# Side-chain swaps in a nanobody against a tail fiber assembly protein

The target is a tail fiber assembly protein from Enterobacterales: MEILNVKNPQFTAAGGIDCEVLTSMGWLPFTAVEDDCESHGRELYHELLAGTWGDVAEYIPPVITAEKLTAQAEATKQRLMLAAEGQIAPLSRAVKFGMATAEEVSQLEAWERYTVLLNRVDCTNPEWPELP

The starting binder is a 121-residue nanobody: QVQLVESGGGLVQAGGSLRLSCAASGYTFDNYFSGWFRQAPGKEREGVAAMSGSNGRTLYADSVKGRFTISRDKGKNTVYLQMDSLKPEDTATYYCAAQEIGNSRYGFDQWGQGTQVTVSS

The two are predicted to dock like this:
Amino acid sequence: MEILNVKNPQFTAAGGIDCEVLTSMGWLPFTAVEDDCESHGRELYHELLAGTWGDVAEYIPPVITAEKLTAQAEATKQRLMLAAEGQIAPLSRAVKFGMATAEEVSQLEAWERYTVLLNRVDCTNPEWPELP
Amino acid sequence: QVQLVESGGGLVQAGGSLRLSCAASGYTFDNYFSGWFRQAPGKEREGVAAMSGSNGRTLYADSVKGRFTISRDKGKNTVYLQMDSLKPEDTATYYCAAQEIGNSRYGFDQWGQGTQVTVSS
């Protein structure tokens, strides 16, 4: 492929360089990588690193919003609450029927205390209680 | 095998709109550039619009900027070209194309069969 011009180079997360290349069919998108299967691709990668086509812009990571972080924390809280309730249910039945060992009574109390703390977690700034 | 099938072409009055679709199979969308090209009788094939599958960046020919929009639906593995404010000079066969990212074998190397767009005055 004959490359007539190159513009807008920018690093990718993986270390390649995105750009736009001018060809006989017009401007086309291109990602230059060191191990391209074609020699012209490998040559372009090194030309871009050397600054031949201008400064390569830095990689810009995707923006993670506070809303997305809060939603992730809410999902975690729900998952942990469901797991805790699964531990509590059989222990609670053992106590109800007078069949619980001292260890089971102690474990039930620990899990119940954990769910109280977990329910109070502020998902905008989460601090997770320790598992029993 | 990569396969690309265009649809949505037709006859439209100047100033009108059309939406072209390109159904893709045989590849992961994130690993490819997708593009729309066109060729009018007696002219060379030219790039119209392109999109990177990896980051969604778009590129348009100057002659269509502000009038055409490339988009995609990952769930349907389909690329679209919304063409608004059509002009008689937009009359051409439109081709969907794909190119694997990081594998620069002569630019776009996967092509559809083409769909005709005719814009009458």
């Amino acid at each position: 492929m004959e490359i007539l011009n190159v513009k807008n180079p920018q690093f990718t997360a993986a270390g390649g360089i995105d750009c736009e290349v001018l060809t006989s069919m017009g401007w086309l998108p291109f990602t230059a990588v060191e191990d391209d299967c074609e020699s012209h691709g490998r040559e372009l990668y090194h030309e871009l690193l050397a600054g031949t086509w201008g400064d390569v812009a830095e990689y810009i990571p995707p923006v993670i919003t506070a809303e997305k972080l809060t939603a992730q924390a809410e999902a975690t809280k729900q998952r942990l609450m469901l797991a805790a309730e699964g531990q509590i249910a059989p222990l609670s039945r053992a106590v109800k029927f007078g069949m619980a060992t001292a260890e089971e009574v102690s474990q039930l109390e620990a899990w119940e205390r954990y769910t109280v703390l977990l329910n109070r977690v502020d998902c905008t700034n989460p601090e997770w209680p320790e598992l029993p | 095998q990569v396969q690309l099938v265009e649809s949505g072409g037709g006859l439209v009055q100047a100033g009108g709109s059309l939406r072209l679709s390109c159904a893709a199979s045989g590849y992961t969308f994130d690993n490819y550039f997708s593009g729309w090209f066109r060729q009018a009788p007696g002219k060379e094939r030219e790039g119209v619009a392109a999109m990177s599958g990896s980051n969604g960046r778009t590129l348009y020919a100057d002659s269509v900027k502000g009038r055409f929009t490339i988009s995609r639906d990952k769930g349907k593995n389909t690329v679209y070209l919304q063409m608004d404010s059509l002009k008689p000079e937009d009359t051409a066969t439109y081709y969907c194309a794909a190119q694997e990212i990081g594998n620069s074998r002569y630019g776009f190397d996967q092509w559809g069969q083409g769909t005709q767009v005719t814009v009458s005055s």

The site centers on target strand residues W27 to T31, together with D18 and E20, loop residues M25 and D36 to E38, and helical H40. Binder F33, A50, L59 and F108 gather around target P29, while CDR3 reaches target D36 and H40. Numbering is sequential along each chain, not by an antibody scheme.

All structures and outcomes here come from prediction rather than experiment. Each candidate is compared with the working design, the best one so far.

## L59F + N103V

The predicted effect of L59F + N103V is negative. Binder L59 in CDR2 lies against target E20, W27, L28 and P29, whereas N103 in CDR3 only grazes target D36 and C37. Phenylalanine may crowd the leucine's place, but the candidate has no reliable pose and neither swap can be singled out.

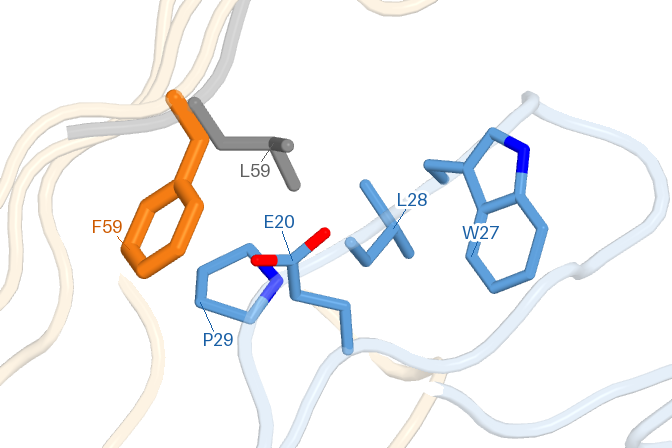
L59F overlaid on the earlier pose near target E20 and W27 to P29, with the old side chain gray, the new one orange and target residues blue. Here and below, any dashes link polar atoms that lie close in one sampled model; some don't hold up in repeat predictions, and the text doesn't count them.

## I101T + G102R

I101T + G102R is predicted to be deleterious. In CDR3, I101 rests on target T31, and G102 skims target T31, V33 and D36. Threonine offers less nonpolar surface, and arginine adds bulk and charge where there was no side chain. Either could explain why the model cannot place this candidate confidently.

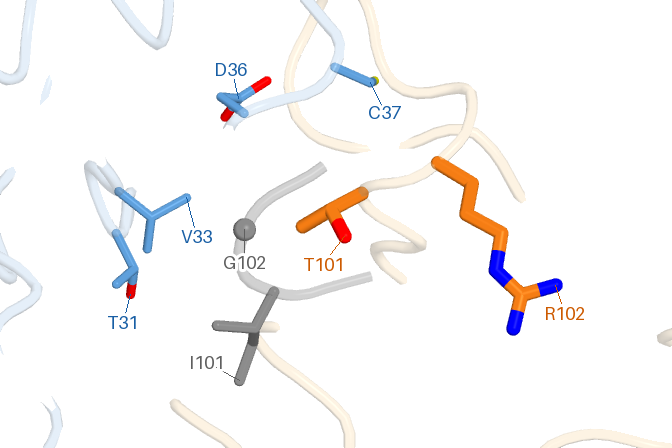
I101T + G102R overlaid on the earlier pose beside target T31, V33, D36 and C37.

## N103F

N103F is inferior by the score, and its placement is uncertain. The asparagine's light contact with target D36 and C37 explains little, although an aromatic ring may be a poor match for this acidic loop.

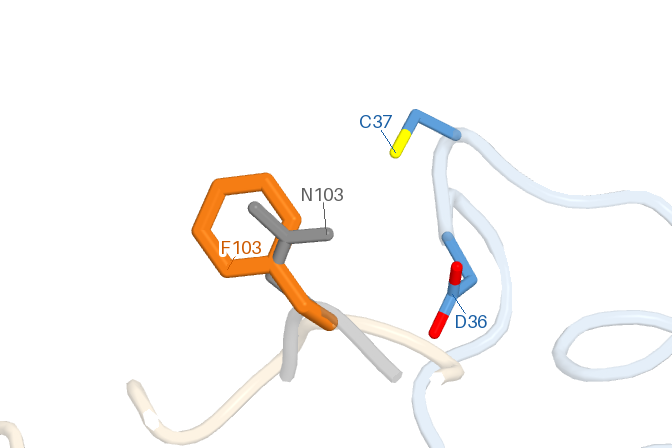
N103F beside target D36 and C37.

## F33V

F33V is computed to be unfavorable. Binder F33 in CDR1 covers target P29 and F30, and with valine no dependable pose emerges. A short, branched side chain plausibly gives up this packing without offering a hydrogen bond in return.

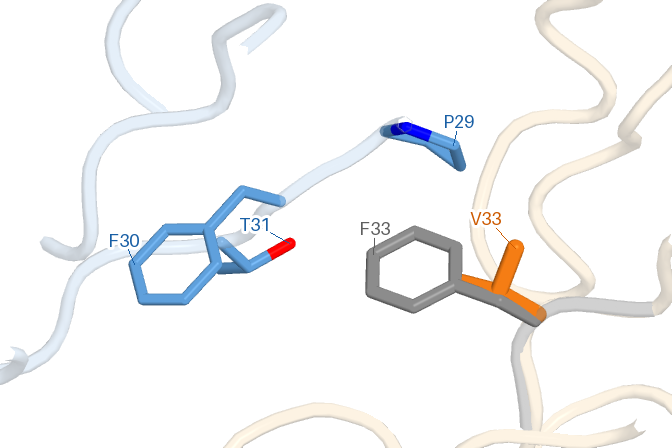
F33V overlaid on the earlier pose at target P29, F30 and T31.

## F33V + F108V

For F33V + F108V, the predicted effect is negative and the pose unresolved. The pair removes two rings that meet target P29, including that of CDR3 F108, which also touches target L28. Since F33V is already unfavorable alone, the separate cost of F108V is unknown.

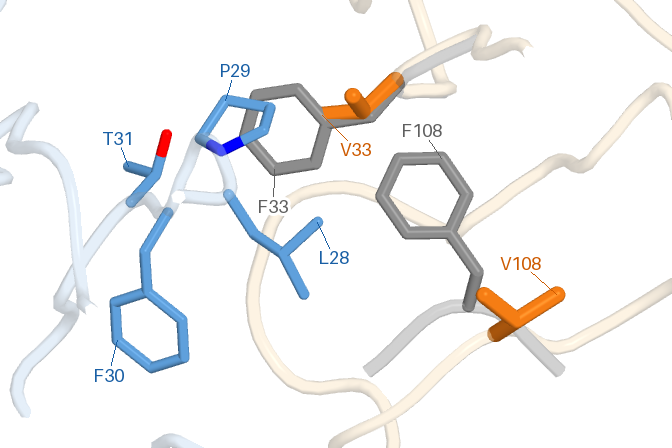
F33V + F108V overlaid on the earlier pose along target L28 to T31.

## A50W

A50W is predicted to be deleterious. The methyl group of binder A50 sits directly against target P29, probably leaving too little room for an indole. The model finds no convincing arrangement with tryptophan.

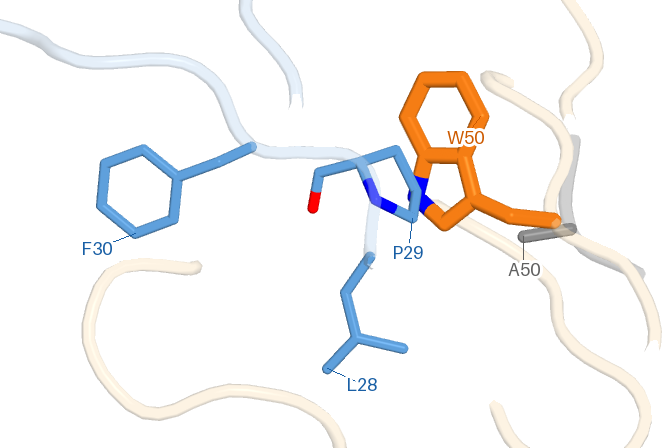
A50W overlaid on the earlier pose at target L28, P29 and F30.

## G102P

By the score, G102P is inferior, with no trustworthy pose. Binder G102 makes only glancing contact with target T31, V33 and D36, so the cause may lie in the backbone: proline restricts the shape of CDR3 and lacks an amide hydrogen. The starting design remains the working design.

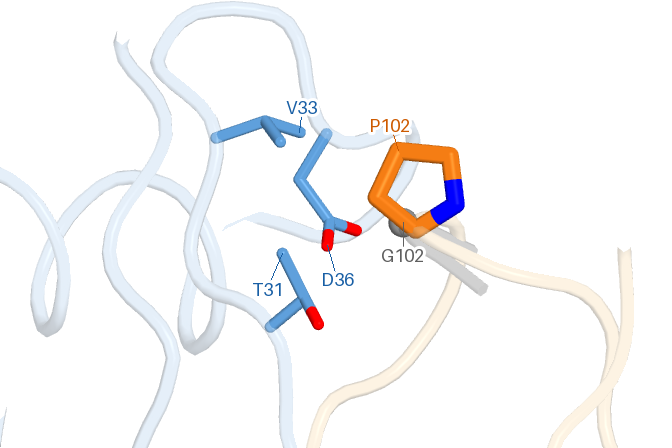
G102P overlaid on the earlier pose near target T31, V33 and D36.

## S52F + N103Q

The predicted effect of S52F + N103Q is positive. Binder S52 in CDR2 has no stable target contact, but F52 packs against target D18, C19 and P29, apparently filling unused space. The longer Q103 settles on target C37. Binder F33 also gains target T31, and S54 gains packing on target T12 and a hydrogen bond to D18. Both swaps enter the working design, their shares unresolved.

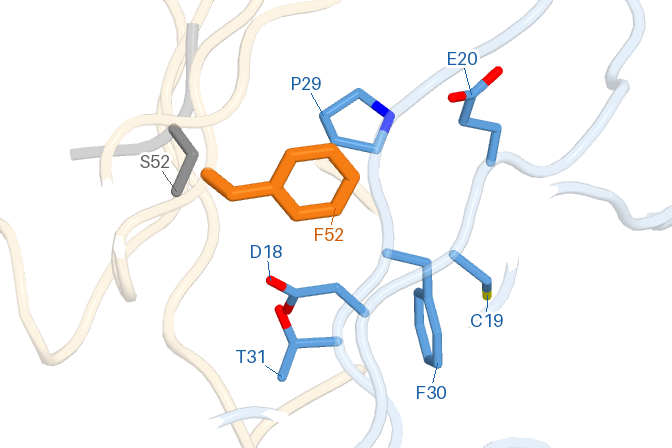
S52F among target D18, C19, E20 and P29.

## S54D + R105Y

S54D + R105Y is computed to be strongly unfavorable, leaving no credible pose. Binder S54 hydrogen-bonds to target D18, and R105 lies at the edge of target E38. Adding a negative charge beside one acid and removing a positive charge beside another could both hurt.

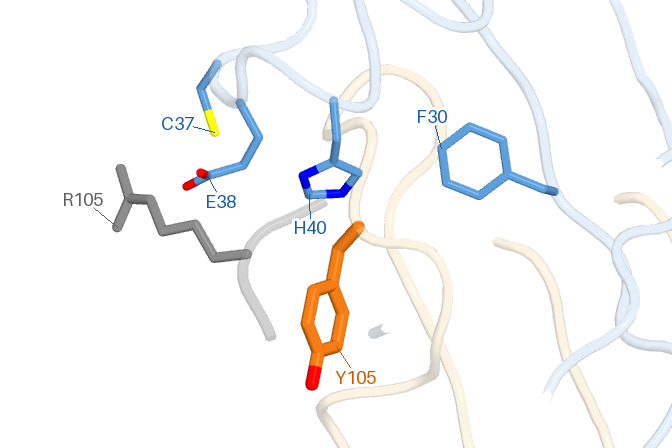
R105Y overlaid on the earlier pose near target F30, C37, E38 and H40.

## F52E + S104F

F52E + S104F is far inferior by the score and cannot be positioned with confidence. Glutamate replaces the ring against target D18, C19 and P29 with a charge that D18 may repel. Binder S104 fits against target F30, E38 and H40, with hydrogen bonds to D36 and H40. Phenylalanine lacks its hydroxyl and may not fit there.

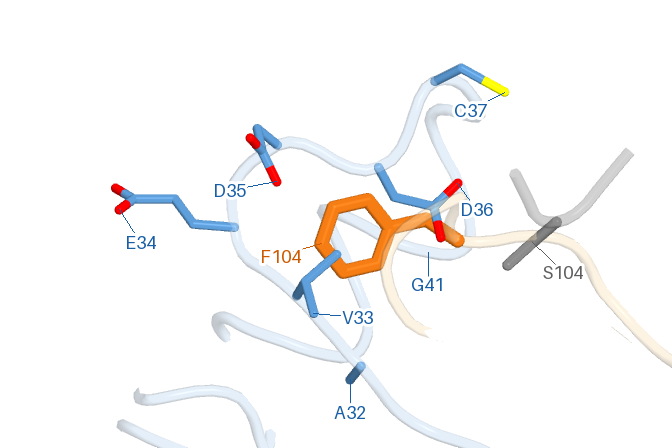
S104F overlaid on the earlier pose near target A32 to C37 and G41.

## G107V

G107V is predicted to be beneficial and joins the working design. Glycine in this CDR3 position scarcely reaches target M1, whereas valine contacts target M1, V21 and L28. A compact nonpolar side chain likely suits this hydrophobic patch. Framework R45 also gains packing against target M25.

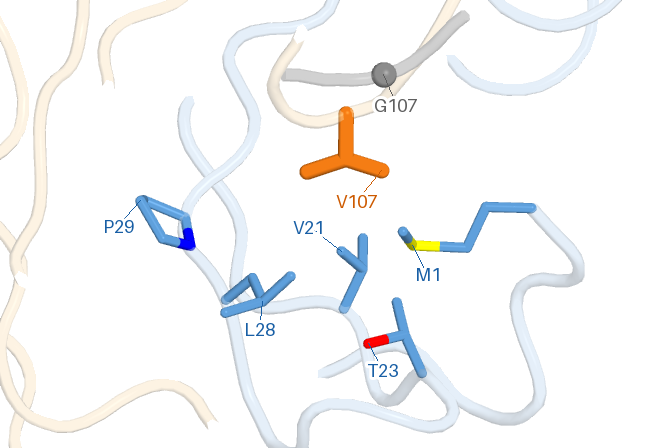
G107V against target M1, V21 and L28.

## F33H

F33H is computed to be favorable and is carried forward. Histidine keeps the packing on target P29 and F30 and hydrogen-bonds to both the side chain and backbone of target T31, which a phenyl ring cannot do. These bonds seem to outweigh the loss of binder N55's contacts with target I60 and P62 and of binder R57's bond to target N8.

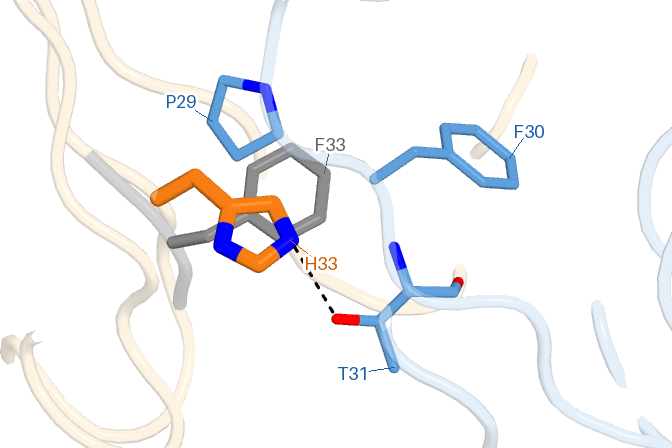
F33H beside target P29, F30 and T31.

## S54H

S54H is predicted to be neutral, so serine stays. Histidine preserves the bond to target D18 and adds packing on target T12 and T31, while binder N55 and R57 gain bonds to target D18 and N8. However, binder H33 loses target F30 and its bond to the T31 backbone, and binder W111 loses target M25. The changes may simply cancel.

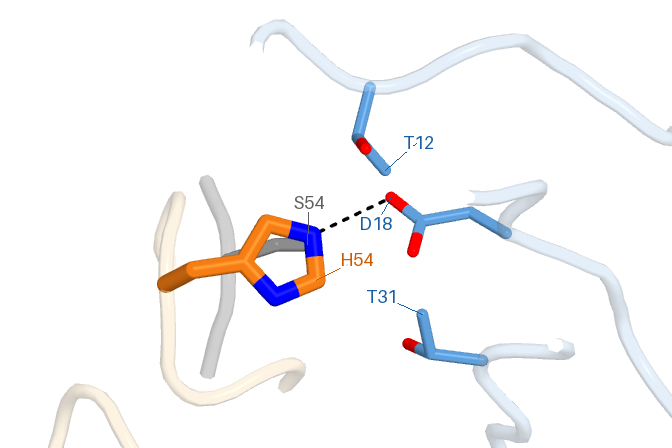
S54H among target T12, D18 and T31.

## H33N + Q103N

H33N + Q103N is superior by the score and becomes the working design. Binder N33 retains packing on target P29 and a hydrogen bond to T31, giving up F30 and the backbone bond. The restored N103 only brushes target D36 and C37. Binder S54 regains target T12 and N55 regains target I60 and P62, though W111 loses target M25. Recovered CDR2 contacts may explain the gain, which cannot be assigned to either swap.

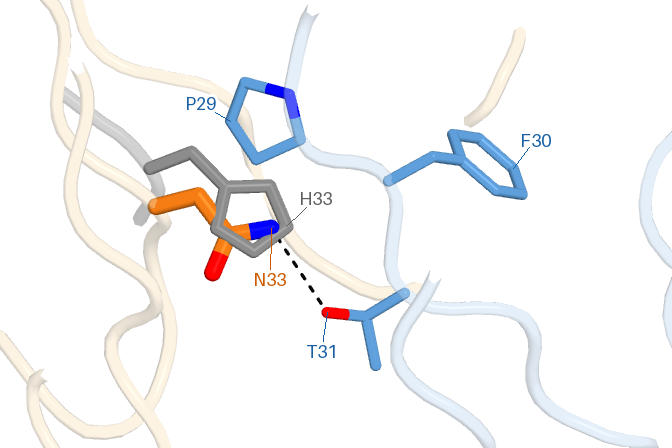
H33N beside target P29, F30 and T31.

## N33F

The predicted effect of N33F is strongly negative, and asparagine is kept. Phenylalanine spreads over target P29, F30 and T31, but the hydrogen bond to T31 disappears, as does the one from binder Q99 to the target P29 backbone. This single swap suggests that polar bonding matters more here than broad packing.

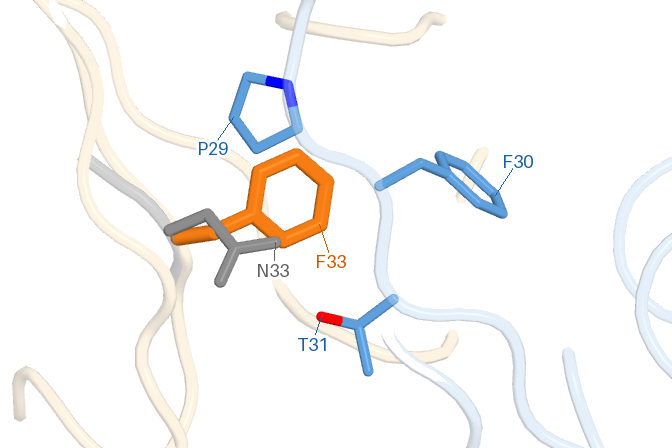
N33F beside target P29, F30 and T31.

## N55R

N55R is computed to be unfavorable and is not retained. In CDR2, arginine keeps the hydrogen bond to the backbone of target I60 and adds one to target Q10, but loses asparagine's packing on target P62. Binder Q99 also loses its bond to target P29. The new bond apparently fails to compensate.

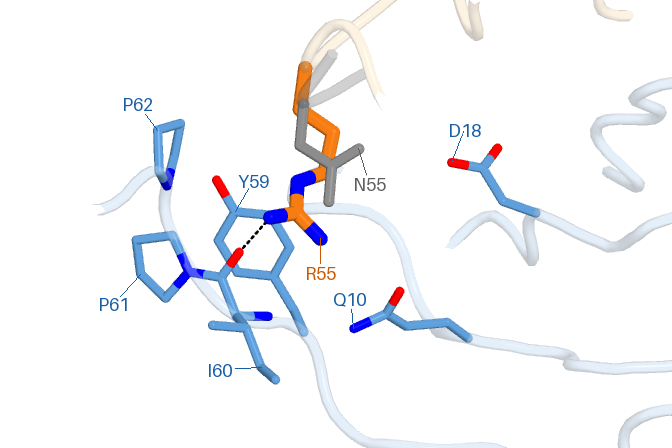
N55R near target Q10, I60 and P62.

## The final design

The best design overall carries F33N + S52F + G107V and is far superior to the start by the score, with a confidently predicted interface: QVQLVESGGGLVQAGGSLRLSCAASGYTFDNYNSGWFRQAPGKEREGVAAMFGSNGRTLYADSVKGRFTISRDKGKNTVYLQMDSLKPEDTATYYCAAQEIGNSRYVFDQWGQGTQVTVSS

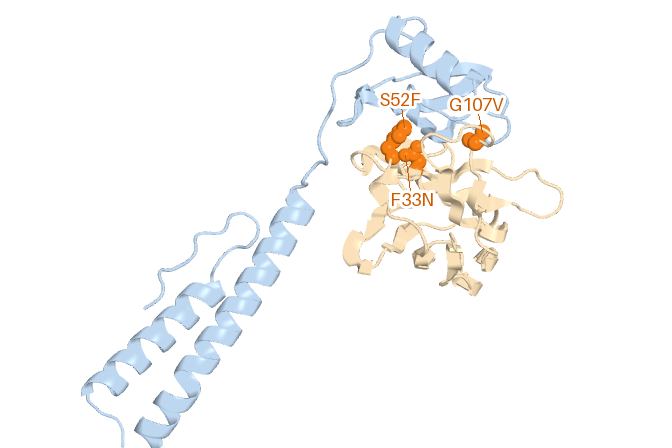
The whole final complex, with the target pale blue, the binder pale orange and side chains that differ from the start as orange spheres.

## What the target wants from a binder

The predictions favor nonpolar packing around target L28 and P29, supplied by binder A50, F52, L59 and F108. A compact hydrophobic residue at binder 107 extends it to target M1, while framework F37, R45 and G47 hold target M25.

Within this packing, binder position 33 does best with a polar side chain that hydrogen-bonds to target T31, and binder Q99 bonds to the adjacent P29 backbone. The acidic flanks are met by polar or basic partners: binder S54 for target D18, R57 for E20, S104 for D36 and R105 for E38. Several of these were never varied alone, so their roles are inferred from modelled contacts.

The predictions disfavor tryptophan at binder 50, proline at 102, phenylalanine at 103, arginine at 55, and valine or phenylalanine at 33. With less certainty, because the swaps came in pairs, they also argue against acids facing target D18 and a bulky replacement for binder S104.